Scientist: What kind of surface does this nanobody cover on its target, a phage tail assembly chaperone from Weissella?

The target sequence is MNIKVEQLAKKPFEVKGSVKNLKKTYIFQKEMAQMETLTEDNQGIEVFDAMADMIEKLIDYIDTMLHLTDKQREALEDLEQQEVINIAQYIAMKIMGMDDADIKKALSGEEESDEGLVTPEAE

The starting binder is QVQLQESGGGLVQAGGSLRLSCAASGSIISGYTTTWYRQAPGKQREWVATMYVNGFTDYASSVEGRFTLSRDNAKNTVYLQMNSLKPEDTAVYYCNLWQIGRNYWGQGTQVTVSS

Predicted complex (target, then binder):
């Protein structure tokens, strides 16, 4: 499948919808959910360590799935956190079989949503 | 804003069945990892079952073989079919929709299983 991340390259990344990549995506999703739970249990400075670990997991997932060069990884690390989250979420949804129309609906909400979300088409 | 409504709870005798519903509005439910949790009085919240975006399911060992997840995209709803209910299944059941950095909870529905 082709995954567009214009912040990292002009051409789409070709990523296989393989069982291997699907397993990596499940593991990533479980790890992120577990780390979000841990931030509720942590106190003080330990919350910042957990947040830094979450950001590193996001970057590692994107790097692994897109097979980034060192330059592309550095470019990814230079993006704002919300952009990195949106890229990781978009890749995961594509790997799990959603098309771009459904991903846009899932990320921006339905017409009744009061809050706008960053849309994936820019990434 | 995504909102969740759980329903289908109630009082049932041991060995009976219930079907819980988690209906979403404000987004499409198929774009989320949907998880059922339960919490009995005085206990920690316990993971029950998860449905991923692609429809793959995973179950806690305590409910595997008795509980079944399903999804109806047209109704924007995930179901938890609970069979062979036991008194230890008594709890408030919560639906959770999850994406990275987005975490939505319903208000819960009470399930009570009498002996």
């Amino acid at each position: 499948m082709n995954i567009k991340v214009e912040q990292l390259a002009k051409k789409p990344f070709e990523v296989k919808g393989s069982v291997k990549n699907l397993k990596k995506t499940y593991i990533f999703q479980k790890e992120m959910a577990q780390m979000e739970t841990l931030t509720e249990d942590n106190q003080g400075i330990e919350v910042f360590d957990a947040m830094a670990d979450m950001i590193e997991k996001l970057i590692d997932y994107i790097d692994t799935m897109l097979h980034l060069t060192d330059k592309q990884r550095e470019a990814l690390e230079d993006l704002e956190q919300q952009e990195v989250i949106n890229i990781a979420q978009y890749i995961a949804m594509k790997i799990m079989g959603m098309d771009d129309a459904d991903i846009k609906k899932a990320l921006s909400g339905e017409e009744e949503s009061d809050e706008g979300l960053v849309t994936p088409e820019a990434e | 804003q995504v909102q969740l409504q759980e329903s289908g709870g109630g009082l049932v005798q041991a060995g009976g069945s219930l079907r819980l519903s988690c209906a979403a509005s404000g987004s499409i439910i198929s774009g989320y990892t949907t998880t059922w949790y339960r919490q009995a009085p005085g206990k920690q919240r316990e993971w029950v079952a998860t449905m991923y975006v692609n429809g793959f399911t995973d179950y806690a060992s305590s409910v595997e073989g008795r509980f079944t997840l399903s999804r109806d995209n047209a109704k924007n709803t995930v179901y938890l079919q609970m069979n062979s209910l036991k008194p230890e299944d008594t709890a408030v059941y919560y639906c959770n929709l999850w994406q990275i950095g987005r975490n939505y909870w319903g208000q819960g529905t009470q399930v009570t299983v009498s002996s």

Colleague: A mostly helical one, with both nonpolar and charged side chains. No lab measurements are involved: the structures are computed, and so is every outcome. Numbering runs sequentially along each chain, with no antibody scheme. Each candidate is built on and compared with the best design so far, the reference.

Scientist: Take N54L. In the binder's CDR2, Asn54 hydrogen-bonds to target Tyr26 and lies against Tyr26 and Met96.

Colleague: The candidate is expected to be a weaker binder. Its placement on the target is too uncertain to read contacts, but leucine's side chain cannot make that hydrogen bond, which may be the cost.

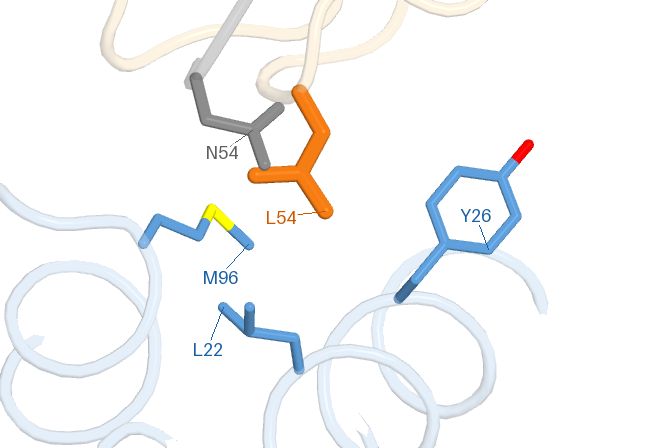
The N54L swap near target Leu22, Tyr26 and Met96, with the old side chain gray, the new one orange and target residues blue. Throughout, dashed lines are the polar contacts of just the one model drawn; some don't hold up in repeat predictions, and the text doesn't count them.

Scientist: What about I28K in CDR1? Ile28 rests against the target's Asp102, Lys105 and Ala106.

Colleague: Predicted binding is improved, and this becomes the reference. Lys28 lies against target Glu112 instead. A positive side chain plausibly suits that acidic tail, although no salt bridge appears.

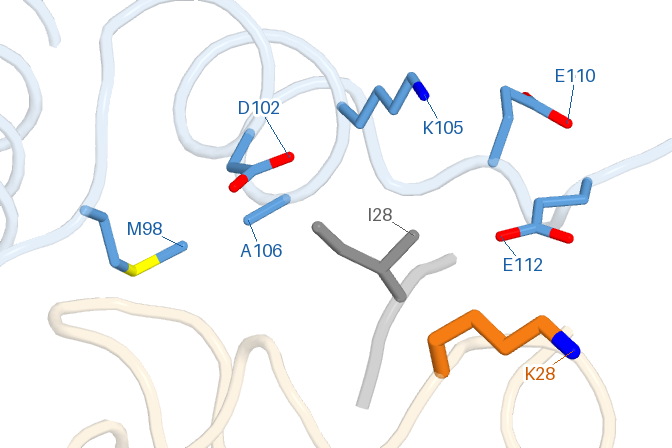
The I28K swap with target Asp102, Lys105, Ala106 and Glu112.

Scientist: And G31Y, in the same loop? Gly31 only grazes target Met93 and Ala106.

Colleague: The modelled interaction gets much stronger, so Tyr31 is carried forward. It packs against target Lys105 and Ala106. The ring probably covers helix surface that glycine, with no side chain, leaves bare.

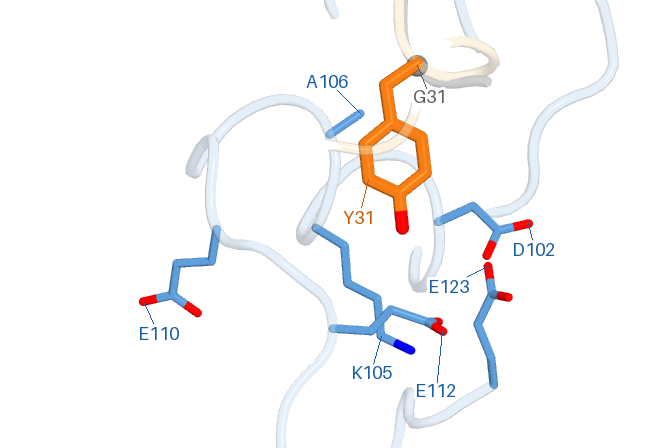
The G31Y swap beside target Asp102, Lys105 and Ala106.

Scientist: How does Y31G+Y52F+R102S fare? Tyr31 has those contacts, Tyr52 in CDR2 leans on target Tyr26, and Arg102 in CDR3 hydrogen-bonds to the backbone of target Leu107.

Colleague: Predicted binding is greatly reduced. Gly31 is back to grazing the surface and Ser102 just brushes target Glu36, while Phe52 meets Tyr26, Lys30 and Met96. Undoing the Tyr31 gain is a likely cause, but this candidate cannot separate the three swaps.

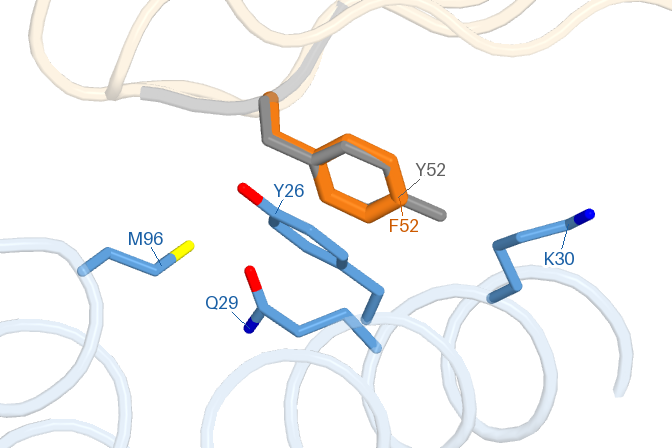
The Y52F swap with target Tyr26, Gln29, Lys30 and Met96.

Scientist: Then what does Y52F do alone, starting from that same contact with target Tyr26?

Colleague: It is predicted to be advantageous and joins the reference. Phe52 keeps Tyr26 and adds target Gln29, Lys30 and Met96. Without the hydroxyl, the ring may settle more closely against their nonpolar parts. That points to the other swaps as the source of the previous loss.

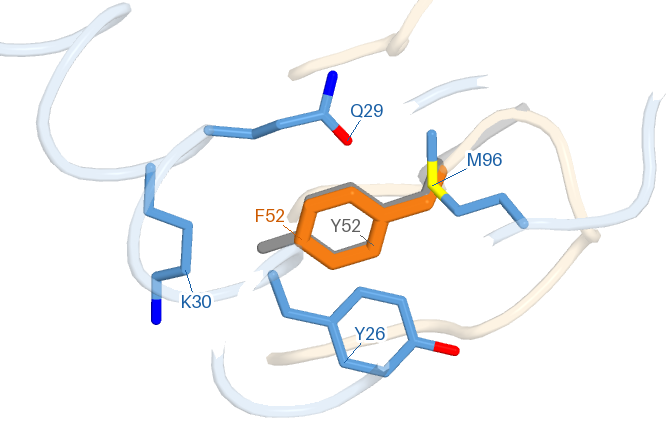
The Y52F swap among target Tyr26, Gln29, Lys30 and Met96.

Scientist: Consider Y32N. Tyr32, in CDR1, makes only glancing contact with target Glu110.

Colleague: Predicted binding is essentially unchanged, and the reference stays. Asn32 has no lasting contact. Hydrogen bonds from binder Asn103 to target Glu36 and binder Tyr104 to Glu110 also disappear, suggesting that neither is essential here.

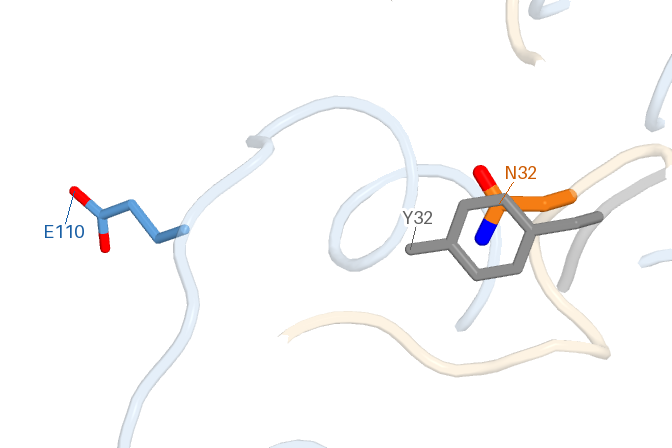
The Y32N swap near target Glu110.

Scientist: What happens with Y31V+W98D+I100V? Tyr31 covers target Lys105 and Ala106. In CDR3, Trp98 lies along target Gln29, Met32, Ala33 and Glu36, hydrogen-bonding to Glu36. Ile100 nestles among Phe28, Leu58, Ile85, Ala88 and Gln89, with a backbone hydrogen bond to Gln89.

Colleague: This is expected to be a far weaker binder. Val31 touches Met98 and Ala106. Asp98 retains only Ala33 and brings a negative charge close to Glu36. Val100 keeps the backbone bond and touches Phe28, Met32 and Gln89, but loses Leu58, Ile85 and Ala88. Binder Asn103 also stops packing against target Glu40. Repulsion and a less well filled pocket could both contribute.

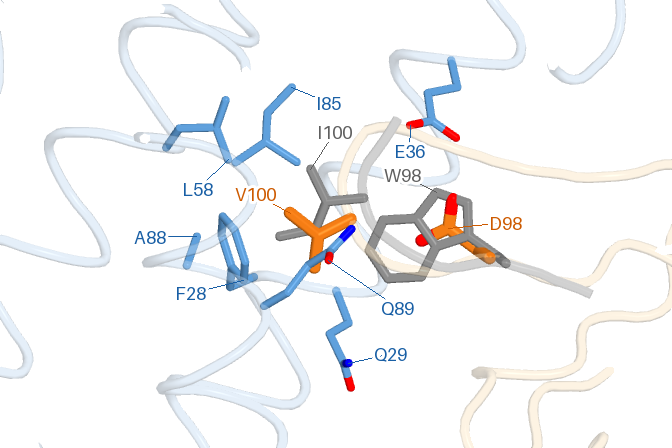
The I100V and W98D swaps with target Phe28, Glu36, Leu58, Ile85, Ala88 and Gln89.

Scientist: And N54L+Q99L+N103T? Asn54 still bonds to target Tyr26 and touches Met96. In CDR3, Gln99 rests on target Met93 and hydrogen-bonds to the Ala106 backbone, while Asn103 hydrogen-bonds to Glu36 and Glu40.

Colleague: The combination is predicted to be severely damaging, and no reliable binding pose emerges. All three swaps remove a hydrogen-bonding amide. N54L is already unfavorable alone, but the share of the other two is unknown.

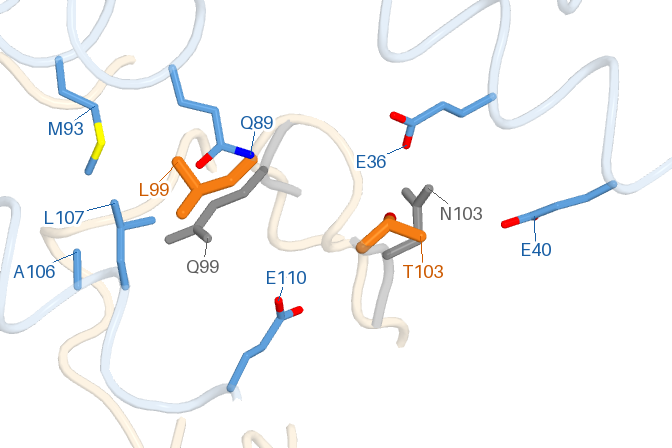
The Q99L and N103T swaps near target Glu36, Glu40, Met93 and Ala106.

Scientist: Take R102P. Binder Arg102 now bonds to the backbone of target Leu107, lies against Glu110 and forms a salt bridge with Glu111.

Colleague: The modelled interaction gets much weaker. Pro102 holds no steady contact, binder Gly101 and Asn103 lose their hydrogen bonds to target Glu36, and Asn103 no longer packs against Glu40. Proline removes the charge and restricts the backbone, so it probably disturbs the surrounding loop too.

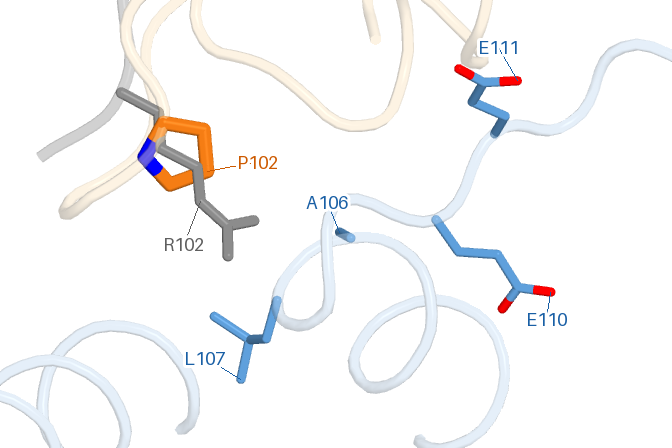
The R102P swap with target Leu107, Glu110 and Glu111.

Scientist: What of S27G in CDR1? Ser27 starts out bonded to the backbone of target Ala106, but has no stable contact in the current reference.

Colleague: That swap is predicted to be tolerated, with no real change, and is not kept. Gly27 skims target Glu111, and binder Tyr104 loses its hydrogen bond to Glu110. Serine seems to contribute little at this stage.

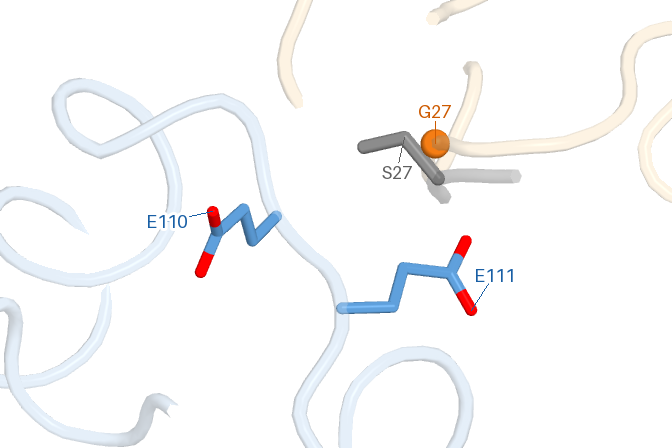
The S27G swap near target Glu110 and Glu111.

Scientist: Q99N shortens the side chain that rests on target Met93 and bonds to the Ala106 backbone. What follows?

Colleague: Predicted binding is reduced. Asn99 only brushes target Glu36, Gln89, Met93 and Ala106, and the bonds from binder Asn103 to Glu36 and Tyr104 to Glu110 vanish. The amide remains, but one carbon less apparently leaves it short of its partner.

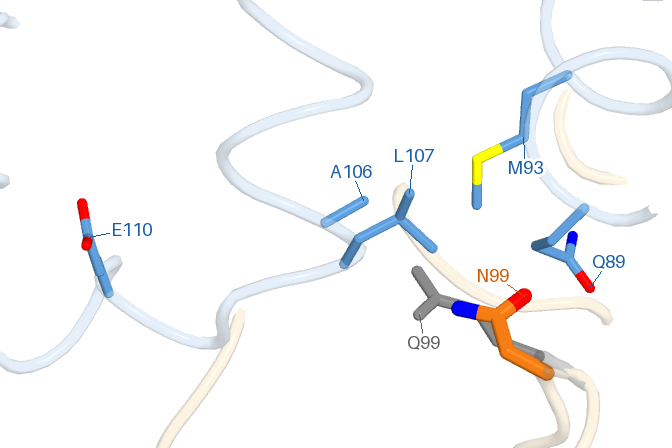
The Q99N swap with target Gln89, Met93 and Ala106.

Scientist: How about W98R+N103S+Y104H, all in CDR3? Trp98 spans target Gln29, Met32, Ala33 and Glu36, bonding to the last. Asn103 bonds to Glu36 and Glu40, and Tyr104 both packs against and bonds to Glu110.

Colleague: The candidate is expected to be a stronger binder, and all three swaps enter the reference. Arg98 keeps Ala33, forms salt bridges with Glu36 and Glu40, and hydrogen-bonds to target Thr37. Ser103 still bonds to Glu40, and His104 preserves the Glu110 contacts. A positive charge on this acidic helix face is an appealing explanation, consistent with the poor showing of the Asp98 candidate, but neither swap at 98 is isolated.

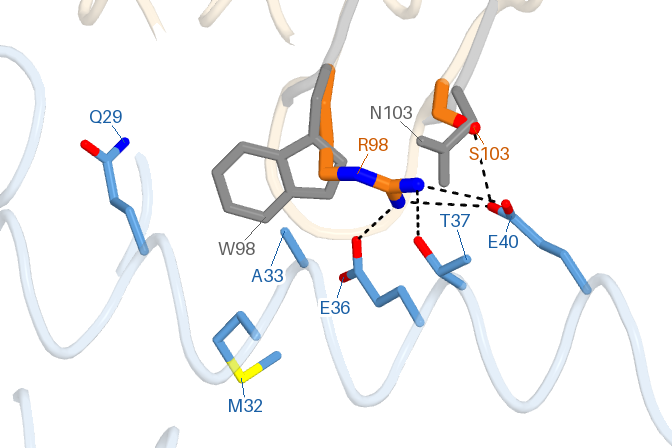
The W98R and N103S swaps facing target Ala33, Glu36, Thr37 and Glu40.

Scientist: Consider Y31G+Q99R+R102S. Tyr31 covers target Lys105 and Ala106, Gln99 engages Met93 and the Ala106 backbone, and Arg102 bonds to the Leu107 backbone, with its salt bridge now to Glu110.

Colleague: Predicted binding is sharply reduced. Arg99 keeps the Ala106 bond and packs against Gln89 and Leu107, but Gly31 hardly reaches the target and Ser102 has no persistent contact. The binder's framework residues Trp47 and Trp105 also lose their packing on target Lys30 and Thr37, respectively. Y31G and R102S both feature in an earlier large loss, so Arg99 may not be at fault.

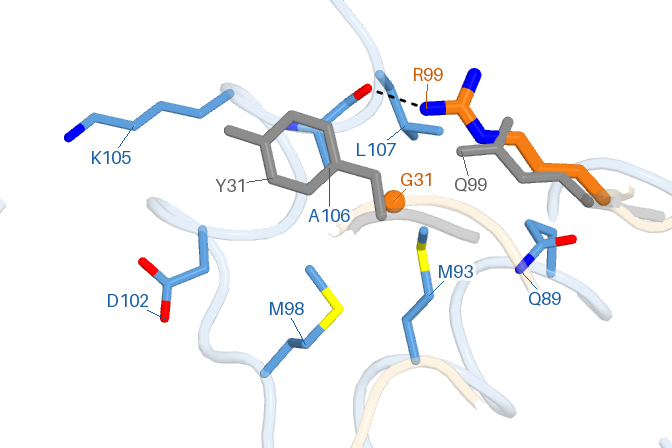
The Q99R and Y31G swaps with target Gln89, Met93, Lys105, Ala106 and Leu107.

Scientist: What does F52L do? Phe52 sits against target Tyr26, Gln29, Lys30 and Met96.

Colleague: The modelled interaction gets weaker. Leu52 keeps the others but loses Lys30, as does binder Trp47. New packing of binder Tyr37 on target Thr37, Arg98 on Glu36 and Ile100 on Leu58 does not compensate. Given that phenylalanine also outperforms tyrosine, the site seems to prefer a broad ring without a polar tip.

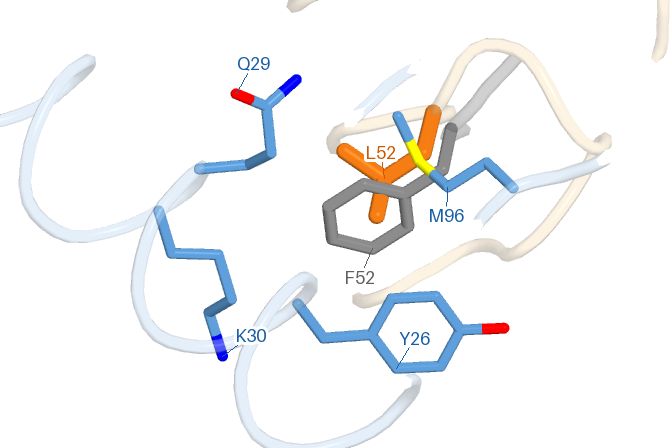
The F52L swap among target Tyr26, Gln29, Lys30 and Met96.

Scientist: And N54L on this reference, where Asn54 bonds to target Tyr26 and touches Met96?

Colleague: It is predicted to be very damaging. Leu54 still touches Met96, but the Tyr26 bond is gone and binder Phe52 loses Met96. Asparagine probably helps position this part of CDR2, a job that nonpolar contact alone does not do.

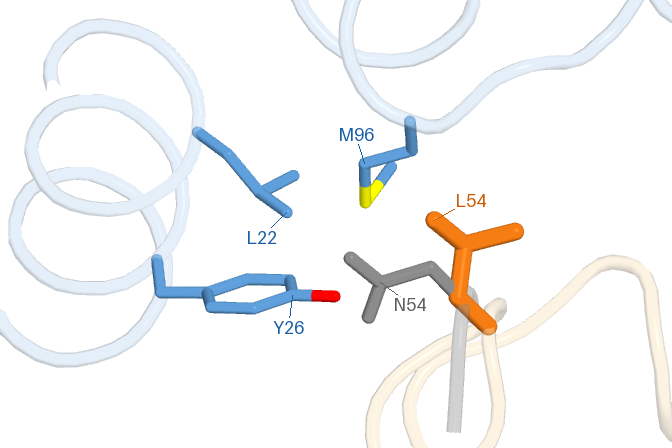
The N54L swap beside target Leu22, Tyr26 and Met96.

Scientist: What about F52V+N54Y+I100V? Phe52 and Asn54 have the contacts just described, and Ile100 sits among target Phe28, Ile85, Ala88 and Gln89, its backbone bonded to Gln89.

Colleague: A much weaker binder is expected, with no dependable placement on the target. Shrinking two packing side chains and replacing the amide at 54 could each matter, but their effects cannot be separated.

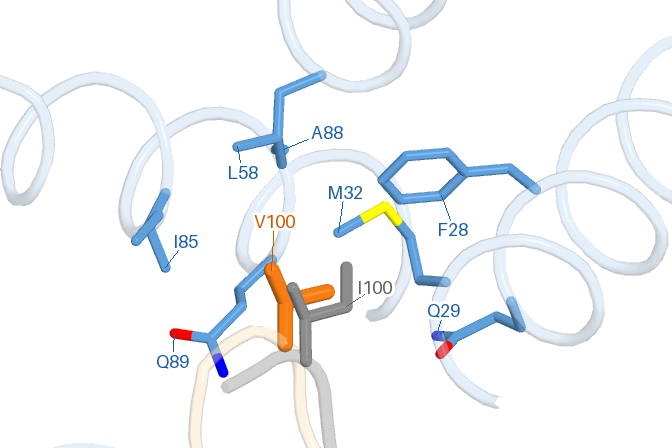
The I100V swap with target Phe28, Ile85, Ala88 and Gln89.

Scientist: Which design comes out best overall?

Colleague: The one carrying I28K+G31Y+Y52F+W98R+N103S+Y104H. It is expected to be a far stronger binder than the start, and its interface is modelled with confidence.

Its sequence is QVQLQESGGGLVQAGGSLRLSCAASGSKISYYTTTWYRQAPGKQREWVATMFVNGFTDYASSVEGRFTLSRDNAKNTVYLQMNSLKPEDTAVYYCNLRQIGRSHWGQGTQVTVSS

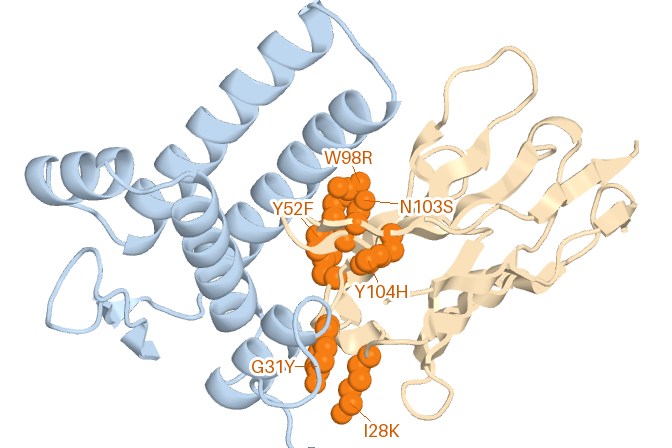
The final complex, with the target pale blue, the binder pale orange and side chains that differ from the start as orange spheres.

Scientist: So what does this target want from a binder?

Colleague: The predictions favor tyrosine at binder position 31 over target Lys105 and Ala106, phenylalanine at 52 against the Tyr26 and Met96 patch, and asparagine at 54 to hydrogen-bond with Tyr26. In CDR3, they favor glutamine's reach at 99 and arginine at 102, both gripping target backbone. Arginine at 98 facing Glu36 and Glu40, polar residues at 103 and 104, and isoleucine at 100 in the Phe28 pocket also look suitable, though that evidence comes only from combined swaps. Lysine at 28 is favored near the acidic tail, despite having no steady contact in the final model, while positions 27 and 32 appear forgiving.

The predictions argue against glycine at 31, leucine at 52 or 54, a shortened amide at 99 and proline at 102. More tentatively, they discourage a negative charge at 98 or a smaller side chain at 100.